# A helical minibinder against PhaE, mutation by mutation

The starting design is a 63-residue minibinder that lays two helices across a mostly helical surface of PhaE, a poly(3-hydroxyalkanoate) polymerase subunit from Clostridia.

Target sequence: MDKIKSAYEKALERVRAMNLDQVDLSGMEFEPKGSQAAARFLREKNFDLLGELNRYPEDVRGYVRKGMEETLLQNIQLPADENTYETNRRAMEGLLALKKNKSALKQVFSELEYLFNYYTRAFEHTYANLKESFAARLEQAQEALQRQLGVKVRVDVERHPAFLEEWLRVQGELNGQYETILAEQKEKIRSIP

Starting binder: MTEIERVKERIAELLVELRAVWDQRFQQNFALNQEIAEALEERLDGLLAEIRRLQRQLRRLKA

The predicted pose of the binder on its target:
């Protein structure tokens, strides 16, 4: 590709075409403020997210809200443990406070709860099946050792390094399927006013 | 090169840098270290202030 310009040069050409004395910088100034406030809301039980939003002048409040909503949305994840479940709940609570069409949002949240219930059951079922399968393979190896040496060793399957490695691999495959569906639901939420 | 063209070129350069810093700030959701996030926001504030100063200068030169 003989005509390849650097990313910098391409960006500079685009910007030069703009009316530079009138470029509005409010979005780039205030979206990060919203992101910070949402991060604080997720860490602090008593942080008033809507109150913080309303402290901003009306003409920039939309940018702050956008930053808040995107940060909260990024913190809705497949619930593999109690901490993730609690973070999801808090993030949904924040989005419910910020969105205007709460009815549409609650409908998507119901769909997410259904998805998360299926995911939790699949997670637990997959873990239990892997544990049982690994334990059976380990027992076969121990029977062979007992025949040769007369030694019987008890092993904690869940702490075995090979089990943990297999679990990580299988968990990654499970998550890939559900993450696609979650991303689709997040796009629905982004489109809700 | 005229003064207007010089100021326009400087604004364009700073806008490209502003976009890059802004993208870096949002590249990592909550994985971004809070100290790094604060440093990037301080950098953003500095860039915004300088761009606005040059925008005012450009308007004066065009008047």

The binder's first helix runs from target Leu20 and Val15 past Met28 and Pro32 toward Asn75. The second returns along target Gln36, Glu29 and Leu25 to Asp21. All structures and effects here are computed, with none confirmed by experiment. Each variant is built on the template, meaning the best design so far.

## The helix faces and the turn between them

N29F+Q34M+L48E comes out far behind in the prediction. No reliable bound arrangement emerges. Binder Leu48 normally rests against target Leu25 and Glu29, so a glutamate there plausibly brings charge repulsion, though the mutations cannot be separated.

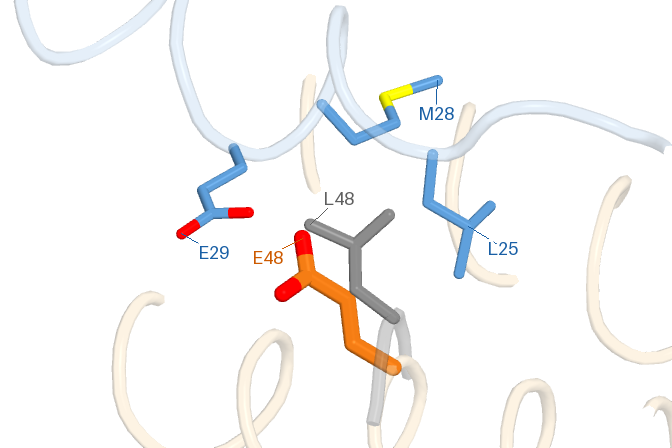
L48E near target Leu25, Met28 and Glu29, with the old side chain gray, the new one orange and target residues blue. Each close-up shows one of several predicted models, with close polar atoms joined by dashes; the text counts only contacts that most of the models share.

R19Q is computed to be neutral. Arginine and glutamine both lie against target Met28, suggesting that this contact needs no positive charge.

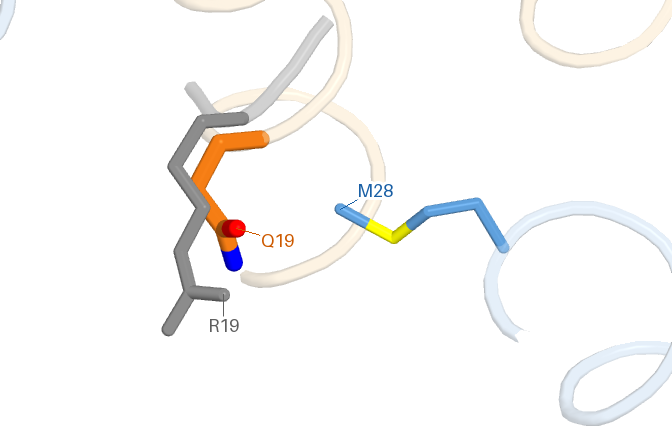
R19Q beside target Met28.

F26R+N29Y is predicted to improve binding and becomes the template. Binder Asn29 only grazes target Gln74, whereas Tyr29 covers Ser35, Gln36 and Ala39 and hydrogen-bonds through its backbone to Asn75. Binder Arg26 gives up the phenylalanine's packing on target Glu31 and Pro32. The tyrosine's broad ring is the likelier benefit, but neither mutation is tested alone.

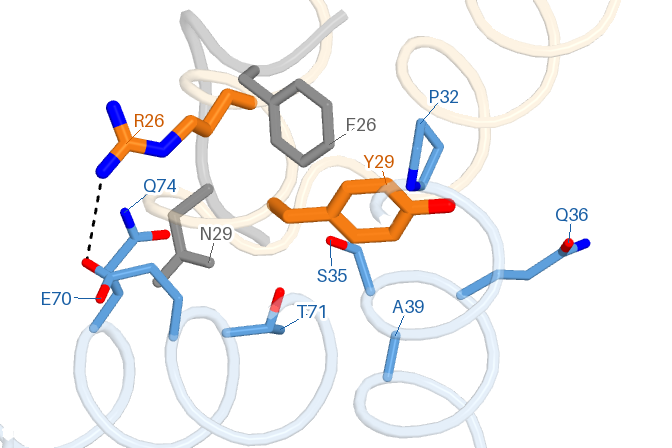
N29Y and F26R with target Pro32, Ser35, Gln36, Ala39 and Gln74.

F30L+L32K+L44R is computed to be strongly unfavorable, leaving the binder without a dependable placement. In the template, Phe30, Leu32 and Leu44 meet target Gln74, Asn75 and Pro32, respectively. Putting charges where leucines pack may be the problem.

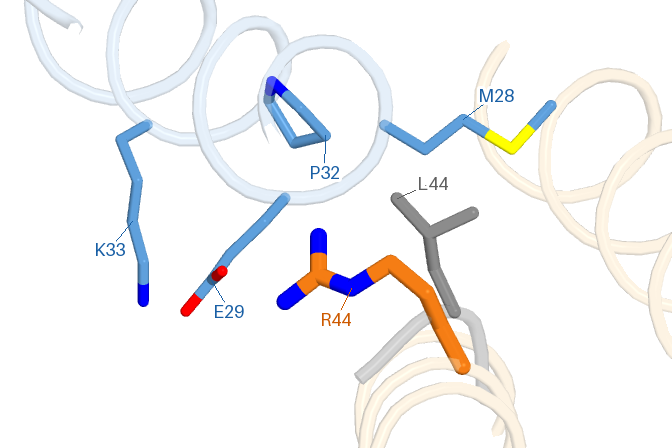
L44R near target Met28, Glu29, Pro32 and Lys33.

R26F+L48E also falls far behind in the prediction, with no convincing complex. Phe26 merely restores the binder's starting residue, so suspicion again falls on placing Glu48 beside target Glu29.

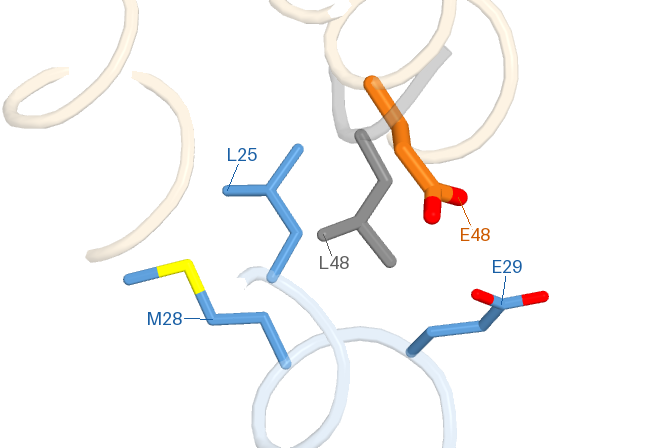
L48E facing target Leu25, Met28 and Glu29.

R26M+L32N+Q34P is predicted to impair binding. Binder position 26 stays peripheral, but Asn32 loses the leucine's contact with target Asn75, and Pro34 loses the glutamine's hydrogen bond and packing with target Arg43. Proline could also distort the start of the second helix.

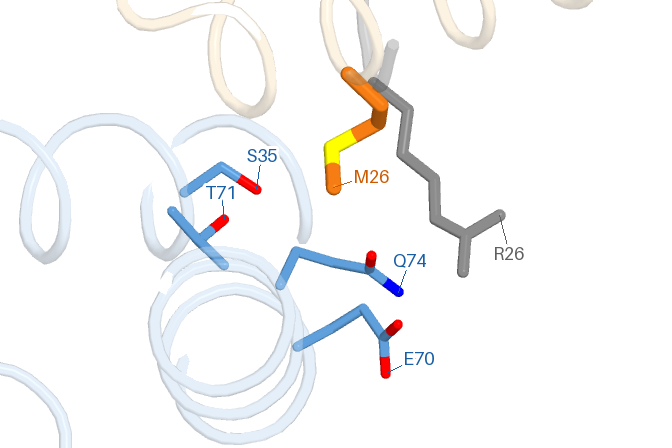
R26M near target Ser35, Glu70, Thr71 and Gln74.

## Along the target helix bearing Met28 and Pro32

W22K+F30A is computed to be unfavorable. Binder Trp22 spreads over target Met28, Glu31 and Pro32 and hydrogen-bonds to the Met28 backbone. Lysine keeps some packing and forms a salt bridge with Glu31, but loses that hydrogen bond. Binder Ala30 still touches target Gln74.

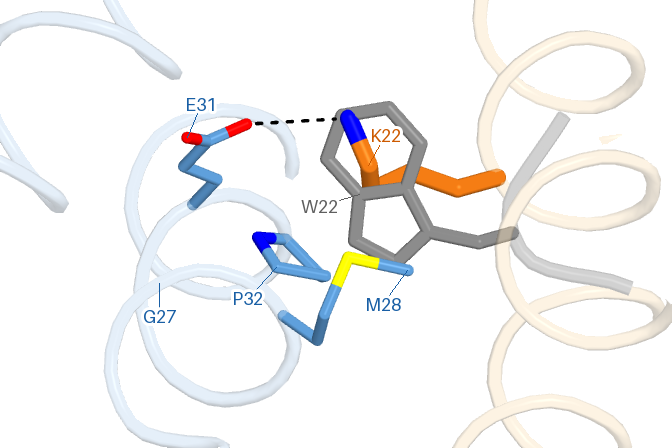
W22K against target Met28, Glu31 and Pro32.

With W22Y+F30A, the prediction is about level, and the template stays. Tyrosine covers the same target residues as tryptophan and hydrogen-bonds to Glu31. This variant differs from the previous one only at binder position 22, suggesting that an aromatic ring suits this surface better than a flexible, charged chain.

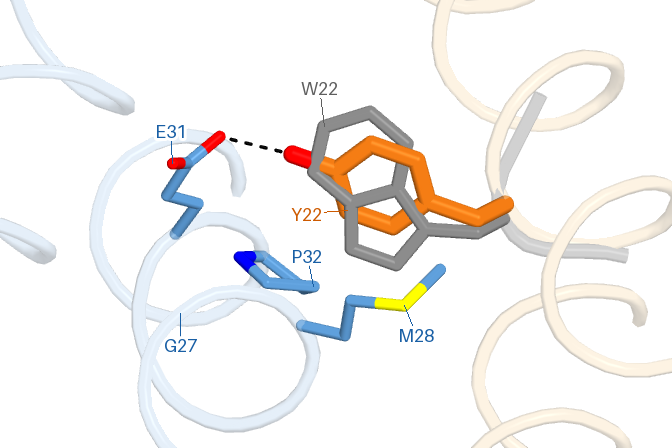
W22Y against target Met28, Glu31 and Pro32.

E13M+R52L is predicted to impair binding severely, and the binder's position becomes uncertain. Binder Glu13 only brushes target Tyr8 and Leu12, while Arg52 lies on target Leu25 and pairs with Glu29. Leucine cannot form that salt bridge, which seems the likelier cost.

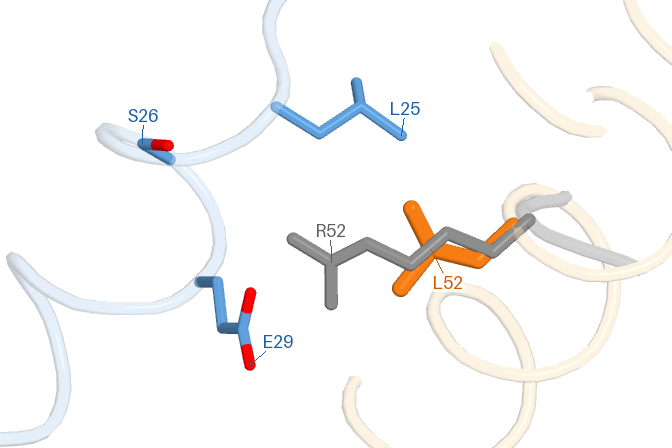
R52L near target Leu25, Ser26 and Glu29.

W22A alone comes out behind in the prediction. Alanine scarcely reaches target Met28, and the hydrogen bond and contacts with Glu31 and Pro32 disappear. This supports a role for the large ring.

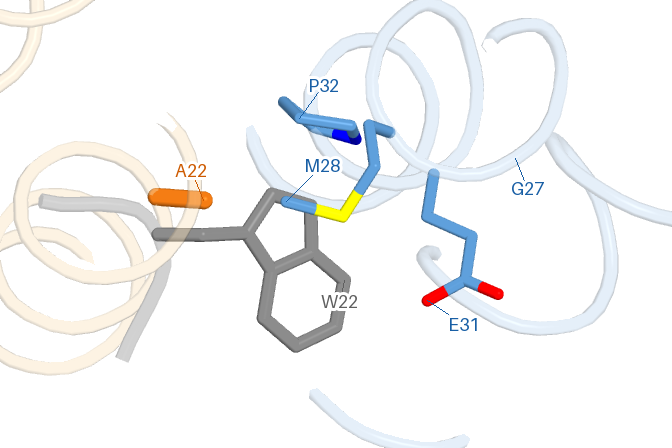
W22A beside target Met28, Glu31 and Pro32.

E41H is computed to be favorable and joins the template. The binder's glutamate rests on target Gln36, while histidine reaches Pro32 as well. A largely uncharged ring probably suits the nonpolar proline better than a carboxylate does.

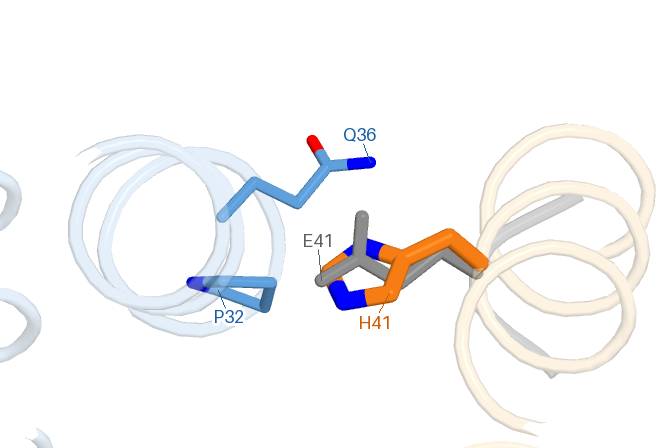
E41H beside target Pro32 and Gln36.

On this template, R19Q again leaves the prediction essentially unchanged and is not kept. Glutamine now makes only glancing contact with target Met28, so binder position 19 appears to contribute little.

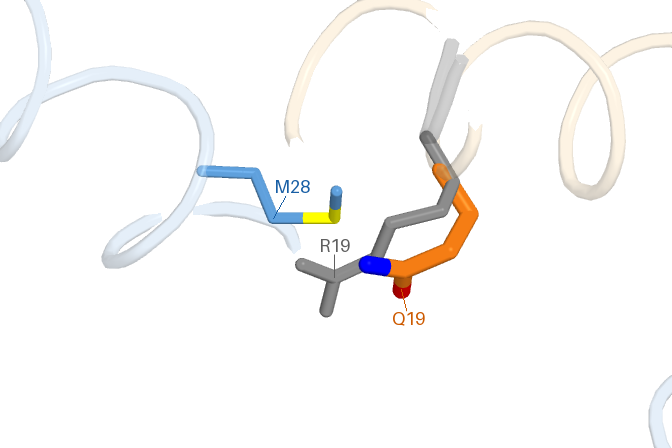
R19Q next to target Met28.

W22A+F30A lands far behind in the prediction. Binder Ala22 loses the ring's contacts as before, His41 leaves target Pro32, and binder Asp45 loses its salt bridge to target Lys33. Removing both aromatics may compound the damage, although the template has also changed since W22A was tried alone.

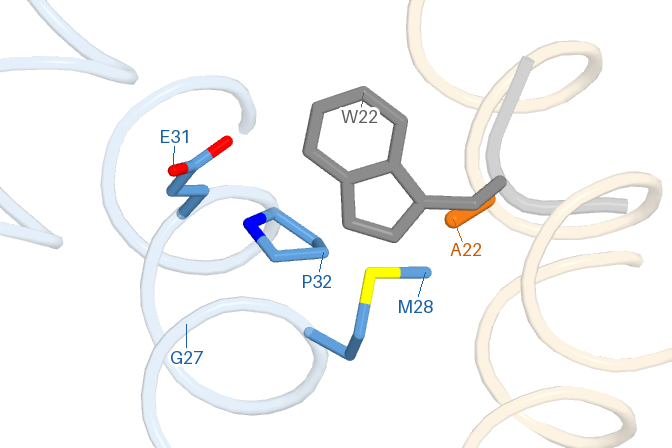
W22A near target Gly27, Met28, Glu31 and Pro32.

## The Leu20 loop and the interface rim

K8R+R25E+Q55H is computed to make little difference and is not carried forward. Binder Arg8 loosens from target Leu20, and Glu25 loses the arginine's hydrogen bond to target Ser35. Binder His55 keeps the glutamine's bond to the target backbone at Leu20 but not at Val23. New packing elsewhere, including binder Val16 on target Val15, may compensate.

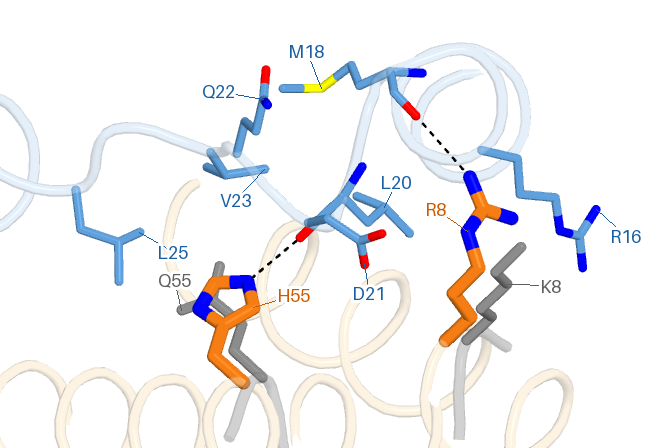
Q55H and K8R around target Leu20, Asp21 and Val23.

For E9R+R26Q+L58F, the computed effect is strongly unfavorable. Binder Glu9 forms a salt bridge with target Arg16, and arginine replaces it with like charges at close range, the most plausible cause. Binder Gln26 gains a hydrogen bond to target Ser35, while Phe58 meets target Asp21 as leucine does.

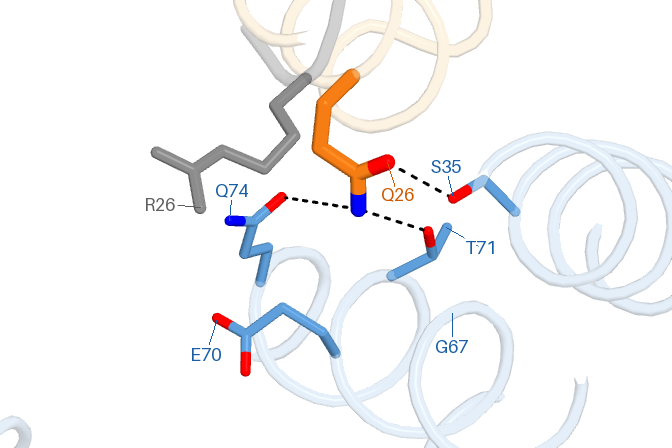
R26Q near target Ser35, Glu70, Thr71 and Gln74.

L18A+R25T+F30A comes out far ahead in the prediction and becomes the template. Binder Ala18 and Thr25 largely withdraw from target Met28 and Pro32, while Ala30 keeps its contact with Gln74 and adds a backbone hydrogen bond to Asn75. Binder Tyr29 gains a hydrogen bond to target Gln36, and binder Leu32 reaches target Leu42. Smaller side chains may let the turn settle differently. However, the binder also loses Trp22's hydrogen bond and Asp45's salt bridge, so the contacts do not fully explain the gain, and no single mutation can take the credit.

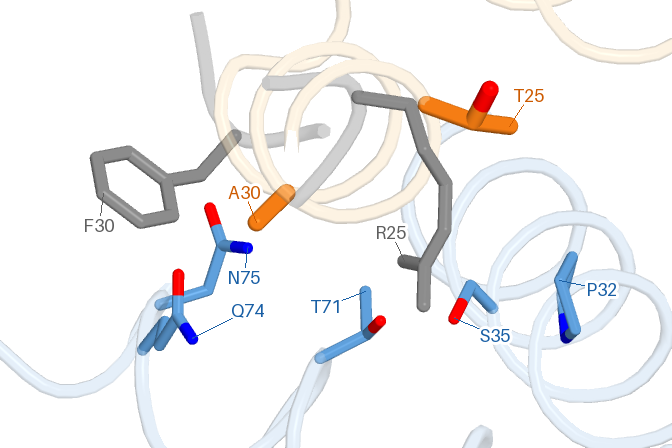
F30A and R25T with target Pro32, Ser35, Gln74 and Asn75.

## The whole interface

The best design overall carries L18A+R25T+F26R+N29Y+F30A+E41H. It has a confidently modelled interface and is predicted to bind far better than the start.

Final binder: MTEIERVKERIAELLVEARAVWDQTRQQYAALNQEIAEALHERLDGLLAEIRRLQRQLRRLKA

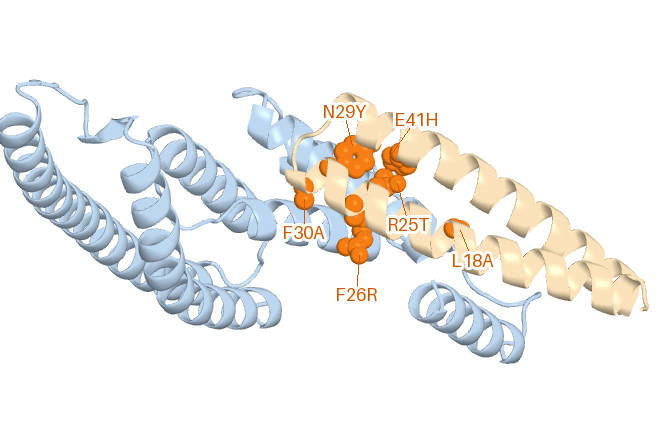
The final complex, with the target pale blue, the binder pale orange and side chains that differ from the start as orange spheres.

The predictions favor an aromatic residue at binder position 22 over target Met28, Glu31 and Pro32, and histidine at 41 beside Pro32. Combined mutations also support Tyr29 against target Ser35, Gln36 and Ala39, with small residues at binder positions 18, 25 and 30 taken together.

Less directly, they favor keeping the binder's leucines at 32, 44 and 48, its Gln34 for hydrogen bonding to target Arg43, and its Glu9 and Arg52 opposite target Arg16 and Glu29. They argue against alanine or lysine at binder position 22, charges in place of those leucines, and like charges facing target Arg16 or Glu29.